# A minibinder against a Copia-like N-terminal domain

We start with a 69-residue minibinder that rests its first and third helices against the target, the N-terminal domain of a retrotransposon Copia-like protein from Pentapetalae.

The target: MTGKEKTSPKFEDPNHPLYLHHSDHPGVVLVSQPLAEDNYSTWSRAMMMALRAKNKVGFVDGSLEKPGSSSADELQQWNRCNDMVKSWLLNSLSREIAPSVIYCDLALEIWALEIWVELKERF

The starting design: MEPLTEKDLVSAHRRLVNIFEFGDDEDDEEDEEFMEKLAKAIEEQGVKSRLAQILIKIAEGLLKRIRNR

In silico complex, binder last:
């Protein structure tokens, strides 16, 4: 009966969208080859597969809505997950674009910038 | 009349991601109309958020891709 307040019980469910496994940390490298000028298709598929396996796709495609400030515990956990996904994306980028994305508040903004850079490279 | 909200921009992001990843020639007219309306709405309303500015750039790049097919 003790110790249950160390983490909110609803976020301990592995199927919950805001669940973070204890091995998830900002230094994790999800894809073996970082994003480069000629590998976007391969990189994006590998990254999307990794994010799907972690149930975190909603942070990059926008389908997981940010909670309102009235849900303090849920908002705090959402922000932790968003920051975790941001860190995973940053770890997979070339150093060339990392300065452009470090100021993004949302992981989906980093994903969008990657799309824009790919489009800009081709046109 | 309704101002673009952050929720509207997130929905637009999701649609642009779908156009980028899965769009093809058969959808080009609908996709082009959406992207032109989005960029126009952001510009006319003066939306300065980081997401809005990124979405304009994506929309412009996707329009170029469609027009070069």
């Amino acid at each position: 009966m003790t110790g249950k307040e160390k983490t909110s019980p609803k976020f301990e469910d592995p199927n919950h969208p805001l669940y973070l496994h204890h091995s998830d940390h900002p230094g994790v490298v999800l894809v073996s080859q970082p994003l480069a000028e000629d590998n976007y298709s391969t990189w994006s598929r590998a990254m999307m597969m990794a994010l799907r396996a972690k149930n975190k796709v909603g942070f990059v495609d926008g389908s997981l809505e940010k909670p309102g400030s009235s849900s303090a515990d849920e908002l705090q956990q959402w922000n932790r997950c968003n920051d975790m996904v941001k860190s995973w994306l940053l770890n997979s980028l070339s150093r060339e674009i990392a300065p452009s994305v470090i100021y993004c508040d949302l992981a989906l903004e980093i994903w969008a910038l990657e799309i824009w850079v790919e489009l800009k490279e081709r046109f | 009349m309704e101002p673009l909200t952050e929720k509207d921009l997130v929905s637009a992001h999701r649609r642009l991601v779908n156009i980028f990843e899965f769009g093809d020639d058969e959808d080009d007219e609908e996709d082009e109309e959406f992207m032109e309306k989005l960029a126009k709405a952001i510009e006319e309303q003066g939306v300065k958020s980081r997401l809005a500015q990124i979405l304009i750039k994506i929309a412009e790049g996707l329009l170029k891709r469609i027009r070069n097919r």

Plausible as they may look, the structures and binding effects we will see are computed, and none has been measured.

From helix 1, the binder's K7, V10 and H13 reach the target's V60–E65 stretch and L108, while F20 lies near the target's Y40. Helix 3, from R50 to R65, follows the target from Y103 to F123. Each design is made from the best one so far, which we call the working design, and compared with it.

## Along the two contact helices

We begin with H13R and R14T. The binder's H13 hydrogen-bonds to the backbone of the target's V60 and touches D61, L108 and A112, while R14 only grazes D61 and S63. Where both substitutions are made, predicted affinity falls steeply. The variant cannot be placed reliably on the target, so we have no new contacts to read. Arginine may fit the histidine's site poorly, but we cannot separate the two changes. We keep the starting design.

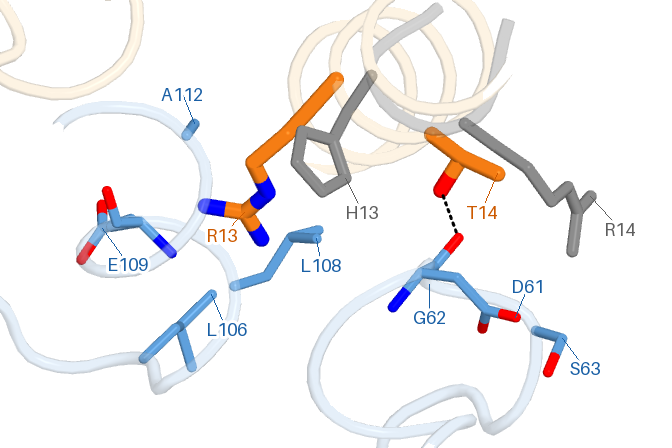
H13R and R14T near the target's D61, L108 and A112, with old side chains in gray, new ones in orange and target residues in blue. Throughout, dashed lines are the polar contacts of just the one model drawn; some don't hold up in repeat predictions, and the text doesn't count them.

On helix 3, we try I54M with N68R. I54 lies against the target's E109, A112 and L113, and N68 brushes F123. Relative to the working design, the pair weakens the predicted association. Methionine keeps the same neighbours, and arginine rests on F123 and hydrogen-bonds to the backbone of R122. The contacts do not explain the loss, and we leave both behind.

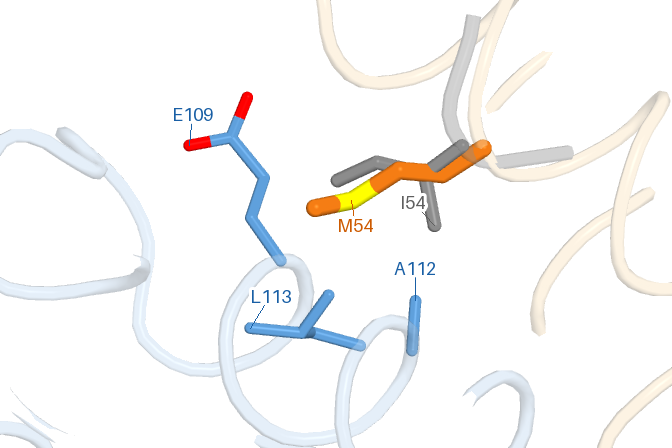
I54M beside the target's E109, A112 and L113.

Next come V10T and R14E. V10 touches the target's G62 and L108, and R14 lightly meets D61 and S63. Benchmarked against the working design, this variant ranks far lower for predicted binding. Again, no trustworthy placement emerges. Threonine makes a nonpolar contact more polar, and glutamate brings negative charge near D61, so either could contribute.

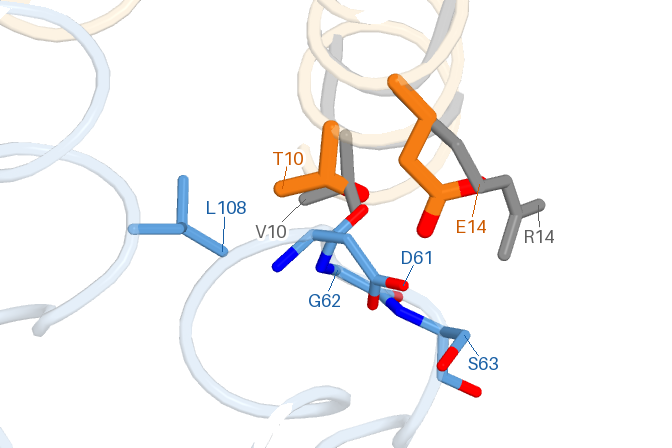
V10T and R14E, laid onto the earlier design's pose, with the target's D61, G62, S63 and L108.

Now take K57L and R65Q. K57 lies against the target's W116, and R65 against F123. Once both are in place, the binder is predicted to hold the target more tightly. Leucine stays on W116, glutamine keeps F123 and adds a hydrogen bond to R122, and the binder's F20 now reaches R122 too. Leucine may be a better nonpolar partner for tryptophan, and glutamine may relieve repulsion between two arginines. Neither is tested alone, and both enter the working design.

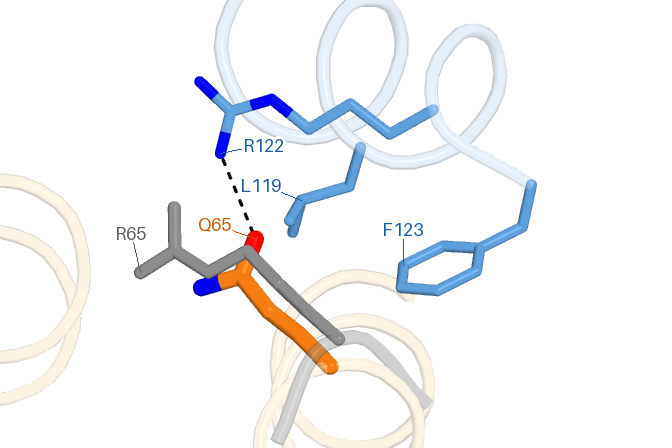
R65Q with the target's L119, R122 and F123.

## Helix 1, from the D61 loop to Y40

We return to the histidine that bonds to the target's V60 backbone and touches D61, L108 and A112, and make H13Y. Upon this substitution, the complex is predicted to form more readily. Tyrosine preserves those contacts and also leans against V60. Next door, the binder's R14 gains a hydrogen bond to the D61 backbone and contact with G62, although V10 loses L108 and E21 loses a hydrogen bond to Y40. The larger ring probably fills this site better. We carry Y13 forward.

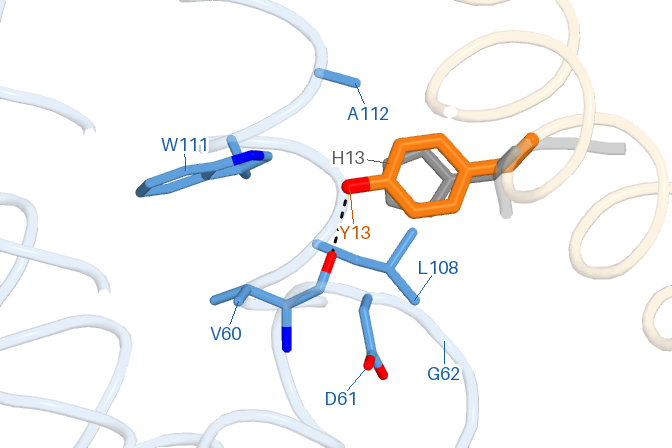
H13Y among the target's V60, D61, L108 and A112.

Y13L then replaces the ring spanning the target's V60, D61, L108 and A112 with a branched side chain. Where leucine is used, modelled affinity drops sharply. It touches only A112, the hydrogen bond is gone, and the binder's R14 and R50 lose contacts as well. Hydrophobicity alone seems insufficient: histidine and tyrosine both offer a flat ring and a polar group. Tyrosine stays.

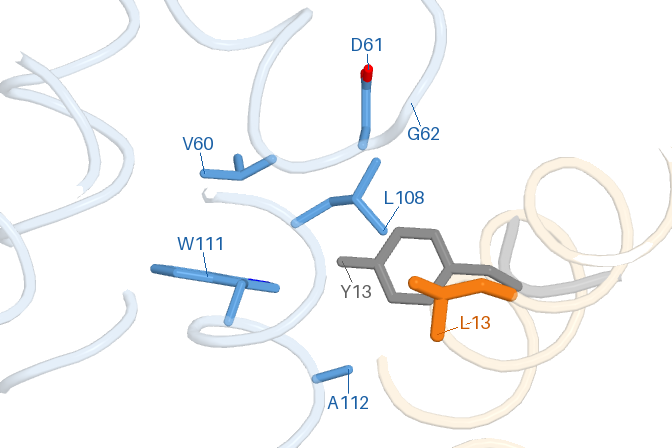
Y13L with the target's V60, D61, L108 and A112.

One turn along, V17A shortens a side chain that rests on the target's I115. Relative to the working design, the predicted association is essentially unaltered. Alanine only skims I115, which suggests that this contact contributes little. With nothing gained, we retain valine.

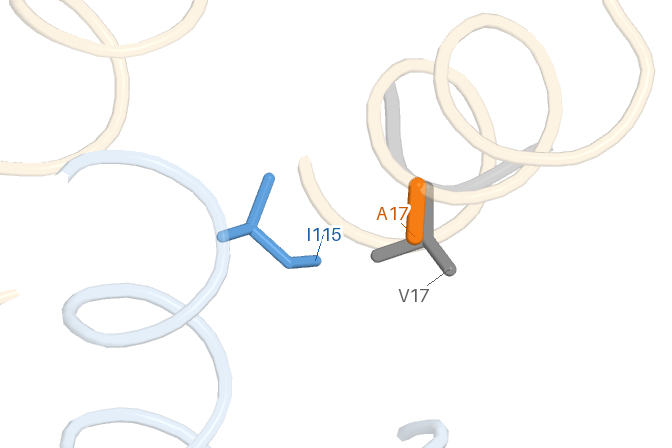
V17A next to the target's I115.

F20M changes a ring nestled among the target's Y40, I115, E118, L119 and R122. Benchmarked against the working design, the methionine variant ranks far lower for computed binding. It keeps only Y40 and I115, and the binder's V17 loses I115. A slender, flexible chain probably cannot cover this broad site as phenylalanine does, so we keep the ring.

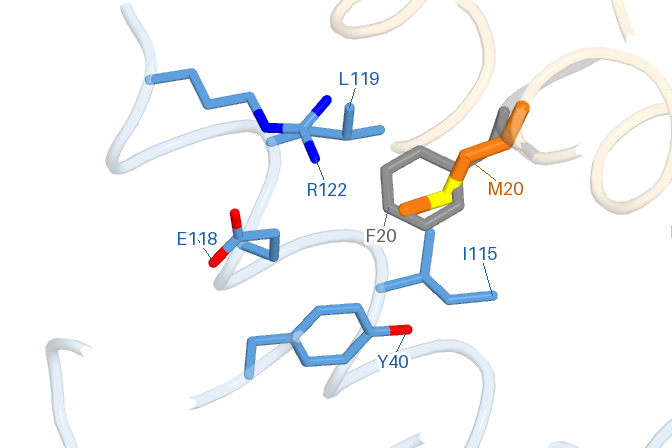
F20M among the target's Y40, I115, E118, L119 and R122.

Now we make R14E by itself. In the working design, R14 hydrogen-bonds to the backbone of the target's D61 and lies along D61, G62 and S63. Once the charge is reversed, the binder is expected to bind more loosely. Glutamate makes only glancing contact with the loop, and the binder's K7 loses its salt bridge to E65. This acidic stretch likely repels glutamate, whose charged side chain also cannot donate a hydrogen bond. Arginine stays.

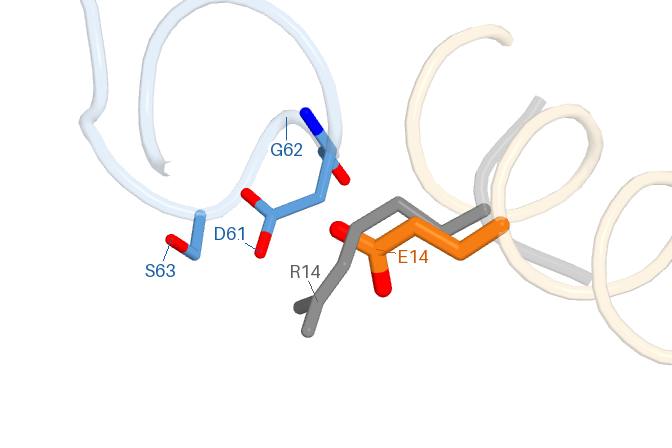
R14E beside the target's D61, G62 and S63.

## Around L108 and I115

On helix 3, L51K replaces a leucine that sits against the target's L108 and E109, with a backbone hydrogen bond to the latter. Upon this substitution, the modelled complex forms far less readily. Lysine scarcely meets L106, L108 and E109, and the binder's K7 salt bridge, R14 hydrogen bond and R50 contact with Y103 all disappear. Despite the nearby glutamate, the site appears to need nonpolar packing. We keep leucine.

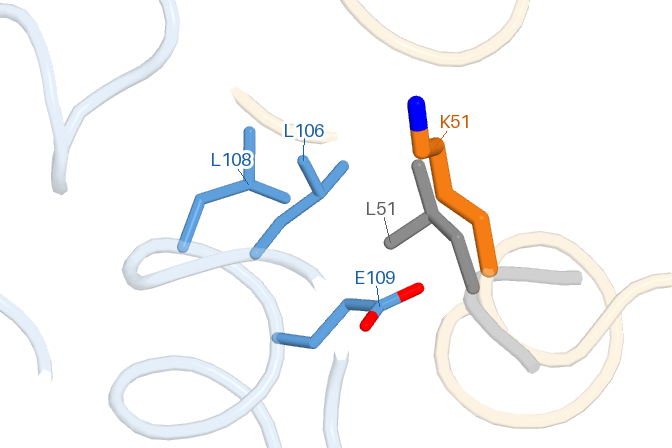
L51K near the target's L106, L108 and E109.

V17I enlarges the valine that touches the target's I115. Where isoleucine is introduced, predicted affinity is about preserved. It contacts D61 instead, while the binder's Y13 gains a hydrogen bond to the L108 backbone and K7 loses some contact with E65. Together with alanine, this suggests tolerance for modest aliphatic side chains here. The working design is unchanged.

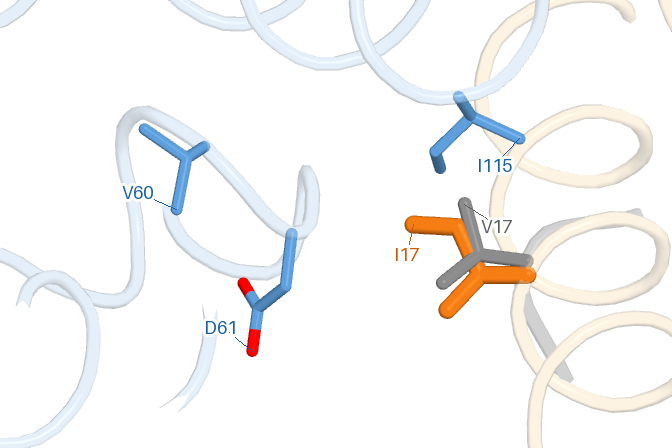
V17I with the target's V60, D61 and I115.

We next combine F20D and L57F. F20 spans the site from the target's Y40 to R122, and L57 rests on W116. Relative to the working design, the pair greatly weakens the predicted association. Phenylalanine at 57 still meets W116, but aspartate hardly reaches I115 and L119, and the binder's R14 and V17 lose contacts. A short acid in a largely nonpolar site is the likelier culprit, though L57F is never tested alone. Neither is kept.

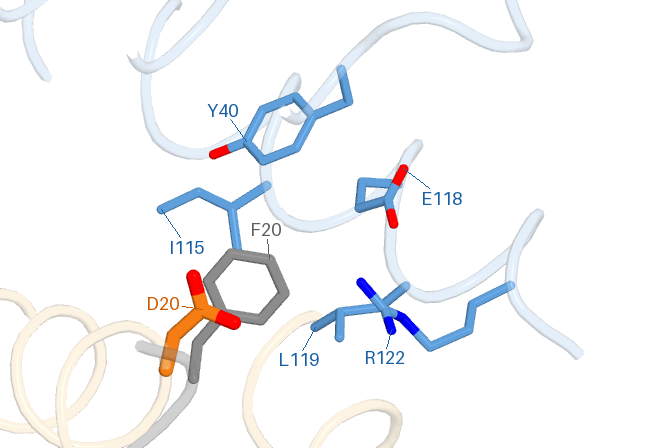
F20D among the target's Y40, I115, E118, L119 and R122.

F20Q puts a neutral amide in place of that same ring, between the target's Y40, I115, E118, L119 and R122. Benchmarked against the working design, this variant ranks far lower for predicted binding. Glutamine retains only I115, and the binder's R14, V17 and L51 each give up an interaction. Nonpolar, acidic and neutral polar replacements have all covered less of the site, pointing to a need for the ring's breadth. F20 remains.

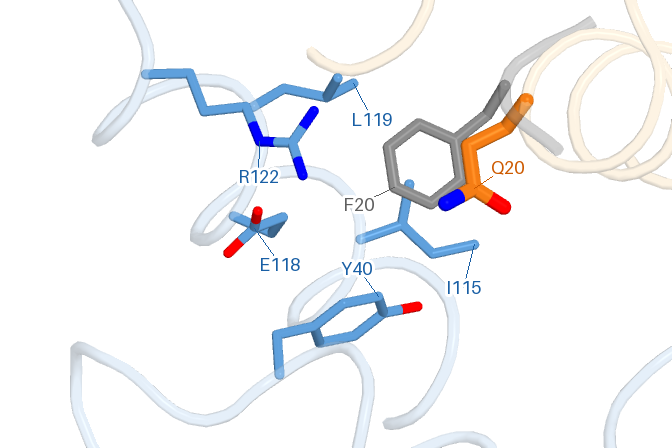
F20Q with the target's Y40, I115, E118, L119 and R122.

## The edges of the interface

E21D shortens a glutamate that now only brushes the target's Y40. Once aspartate is there, the binder is predicted to bind much as before. It makes no lasting contact with the target, so there was probably little to lose. We stay with glutamate.

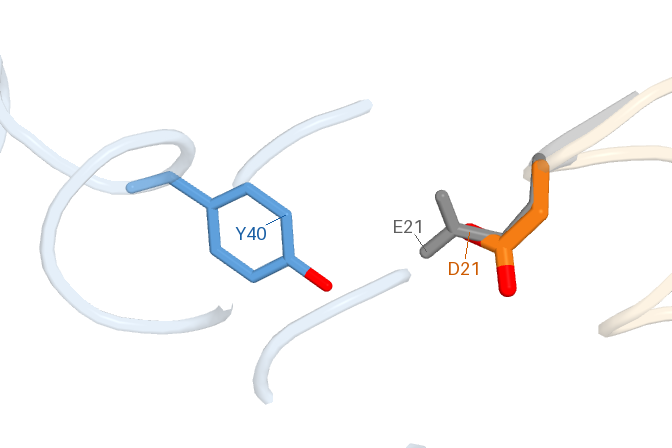
E21D near the target's Y40.

Then we pair V17F with R50A. V17 touches the target's I115, and R50 lies along Y103, C104 and E109. Upon these substitutions, the complex is predicted to form far less readily. Phenylalanine reaches M48, V60, D61 and W111, while alanine falls out of contact. The binder's E21 regains its hydrogen bond to Y40, but R14 loses D61. The new ring may crowd the loop, or the missing arginine may cost too much. We cannot tell which, and take neither.

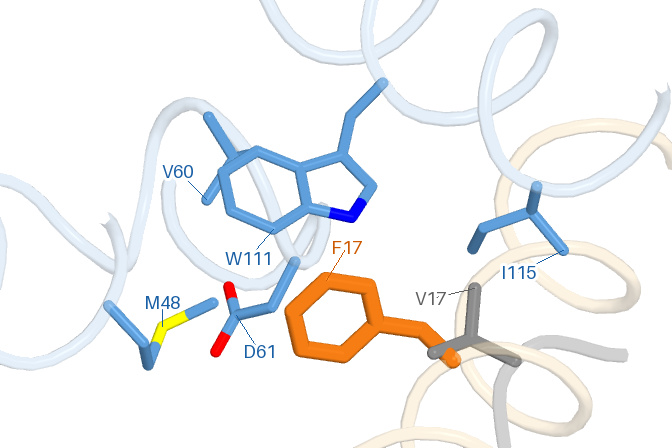
V17F with the target's M48, V60, D61, W111 and I115.

V10H replaces the valine lying against the target's G62. Where histidine is introduced, computed affinity declines. It just grazes L108, and although the binder's Y13 picks up G62, the K7 salt bridge and R14 hydrogen bond are lost. A compact nonpolar side chain may let the helix sit better against this loop, so valine stays.

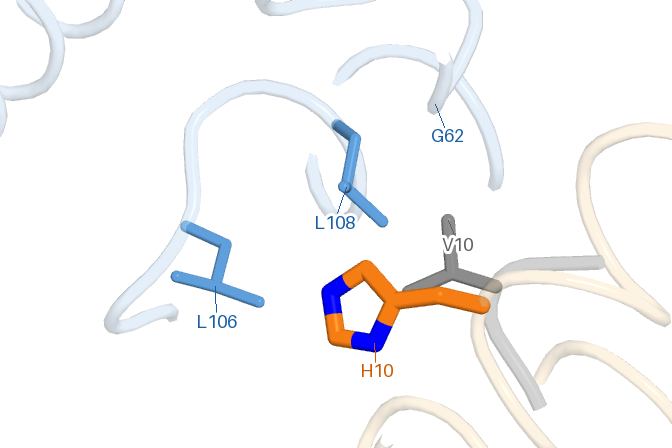
V10H near the target's G62, L106 and L108.

## What the target wants

The best design overall carries H13Y, K57L and R65Q. Its modelled interface is confident, and its predicted binding is far better than at the start.

Its sequence: MEPLTEKDLVSAYRRLVNIFEFGDDEDDEEDEEFMEKLAKAIEEQGVKSRLAQILILIAEGLLKQIRNR

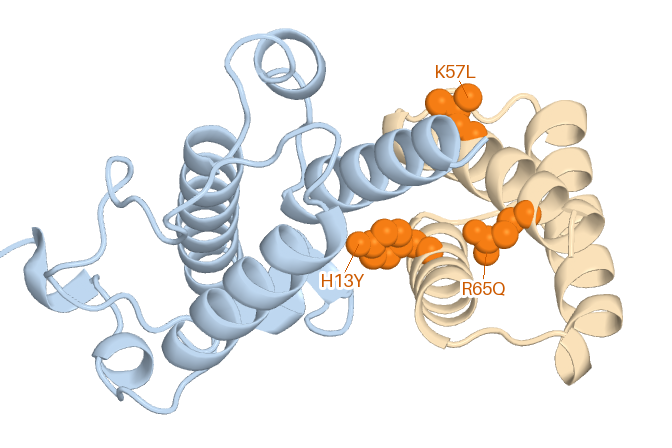
The final complex, with the target in pale blue, the binder in pale orange and the side chains that differ from the start as orange spheres.

On binder helix 1, the predictions favor two aromatic anchors: tyrosine at 13, bonded to the target's V60 backbone, and phenylalanine at 20, spread between Y40, I115, L119 and R122. Along the target's acidic D61–E65 stretch, they favor a small nonpolar residue at binder position 10 and arginine at 14, with K7 pairing with E65. Position 17 tolerates alanine, valine or isoleucine, and 21 accepts either acid.

On helix 3, they favor leucine at 51 against the target's L108, in a nonpolar stripe that continues through the binder's I54, I58 and L62. Leucine at 57 and glutamine at 65, facing the target's W116 and R122, are supported as a pair. Keeping the binder's R50 is prudent, though its role is not isolated.

The predictions argue against losing either aromatic ring, or placing histidine at 10, glutamate at 14 or lysine at 51. They also caution against counting on new contacts alone, since a design can gain some and still be predicted to bind less well.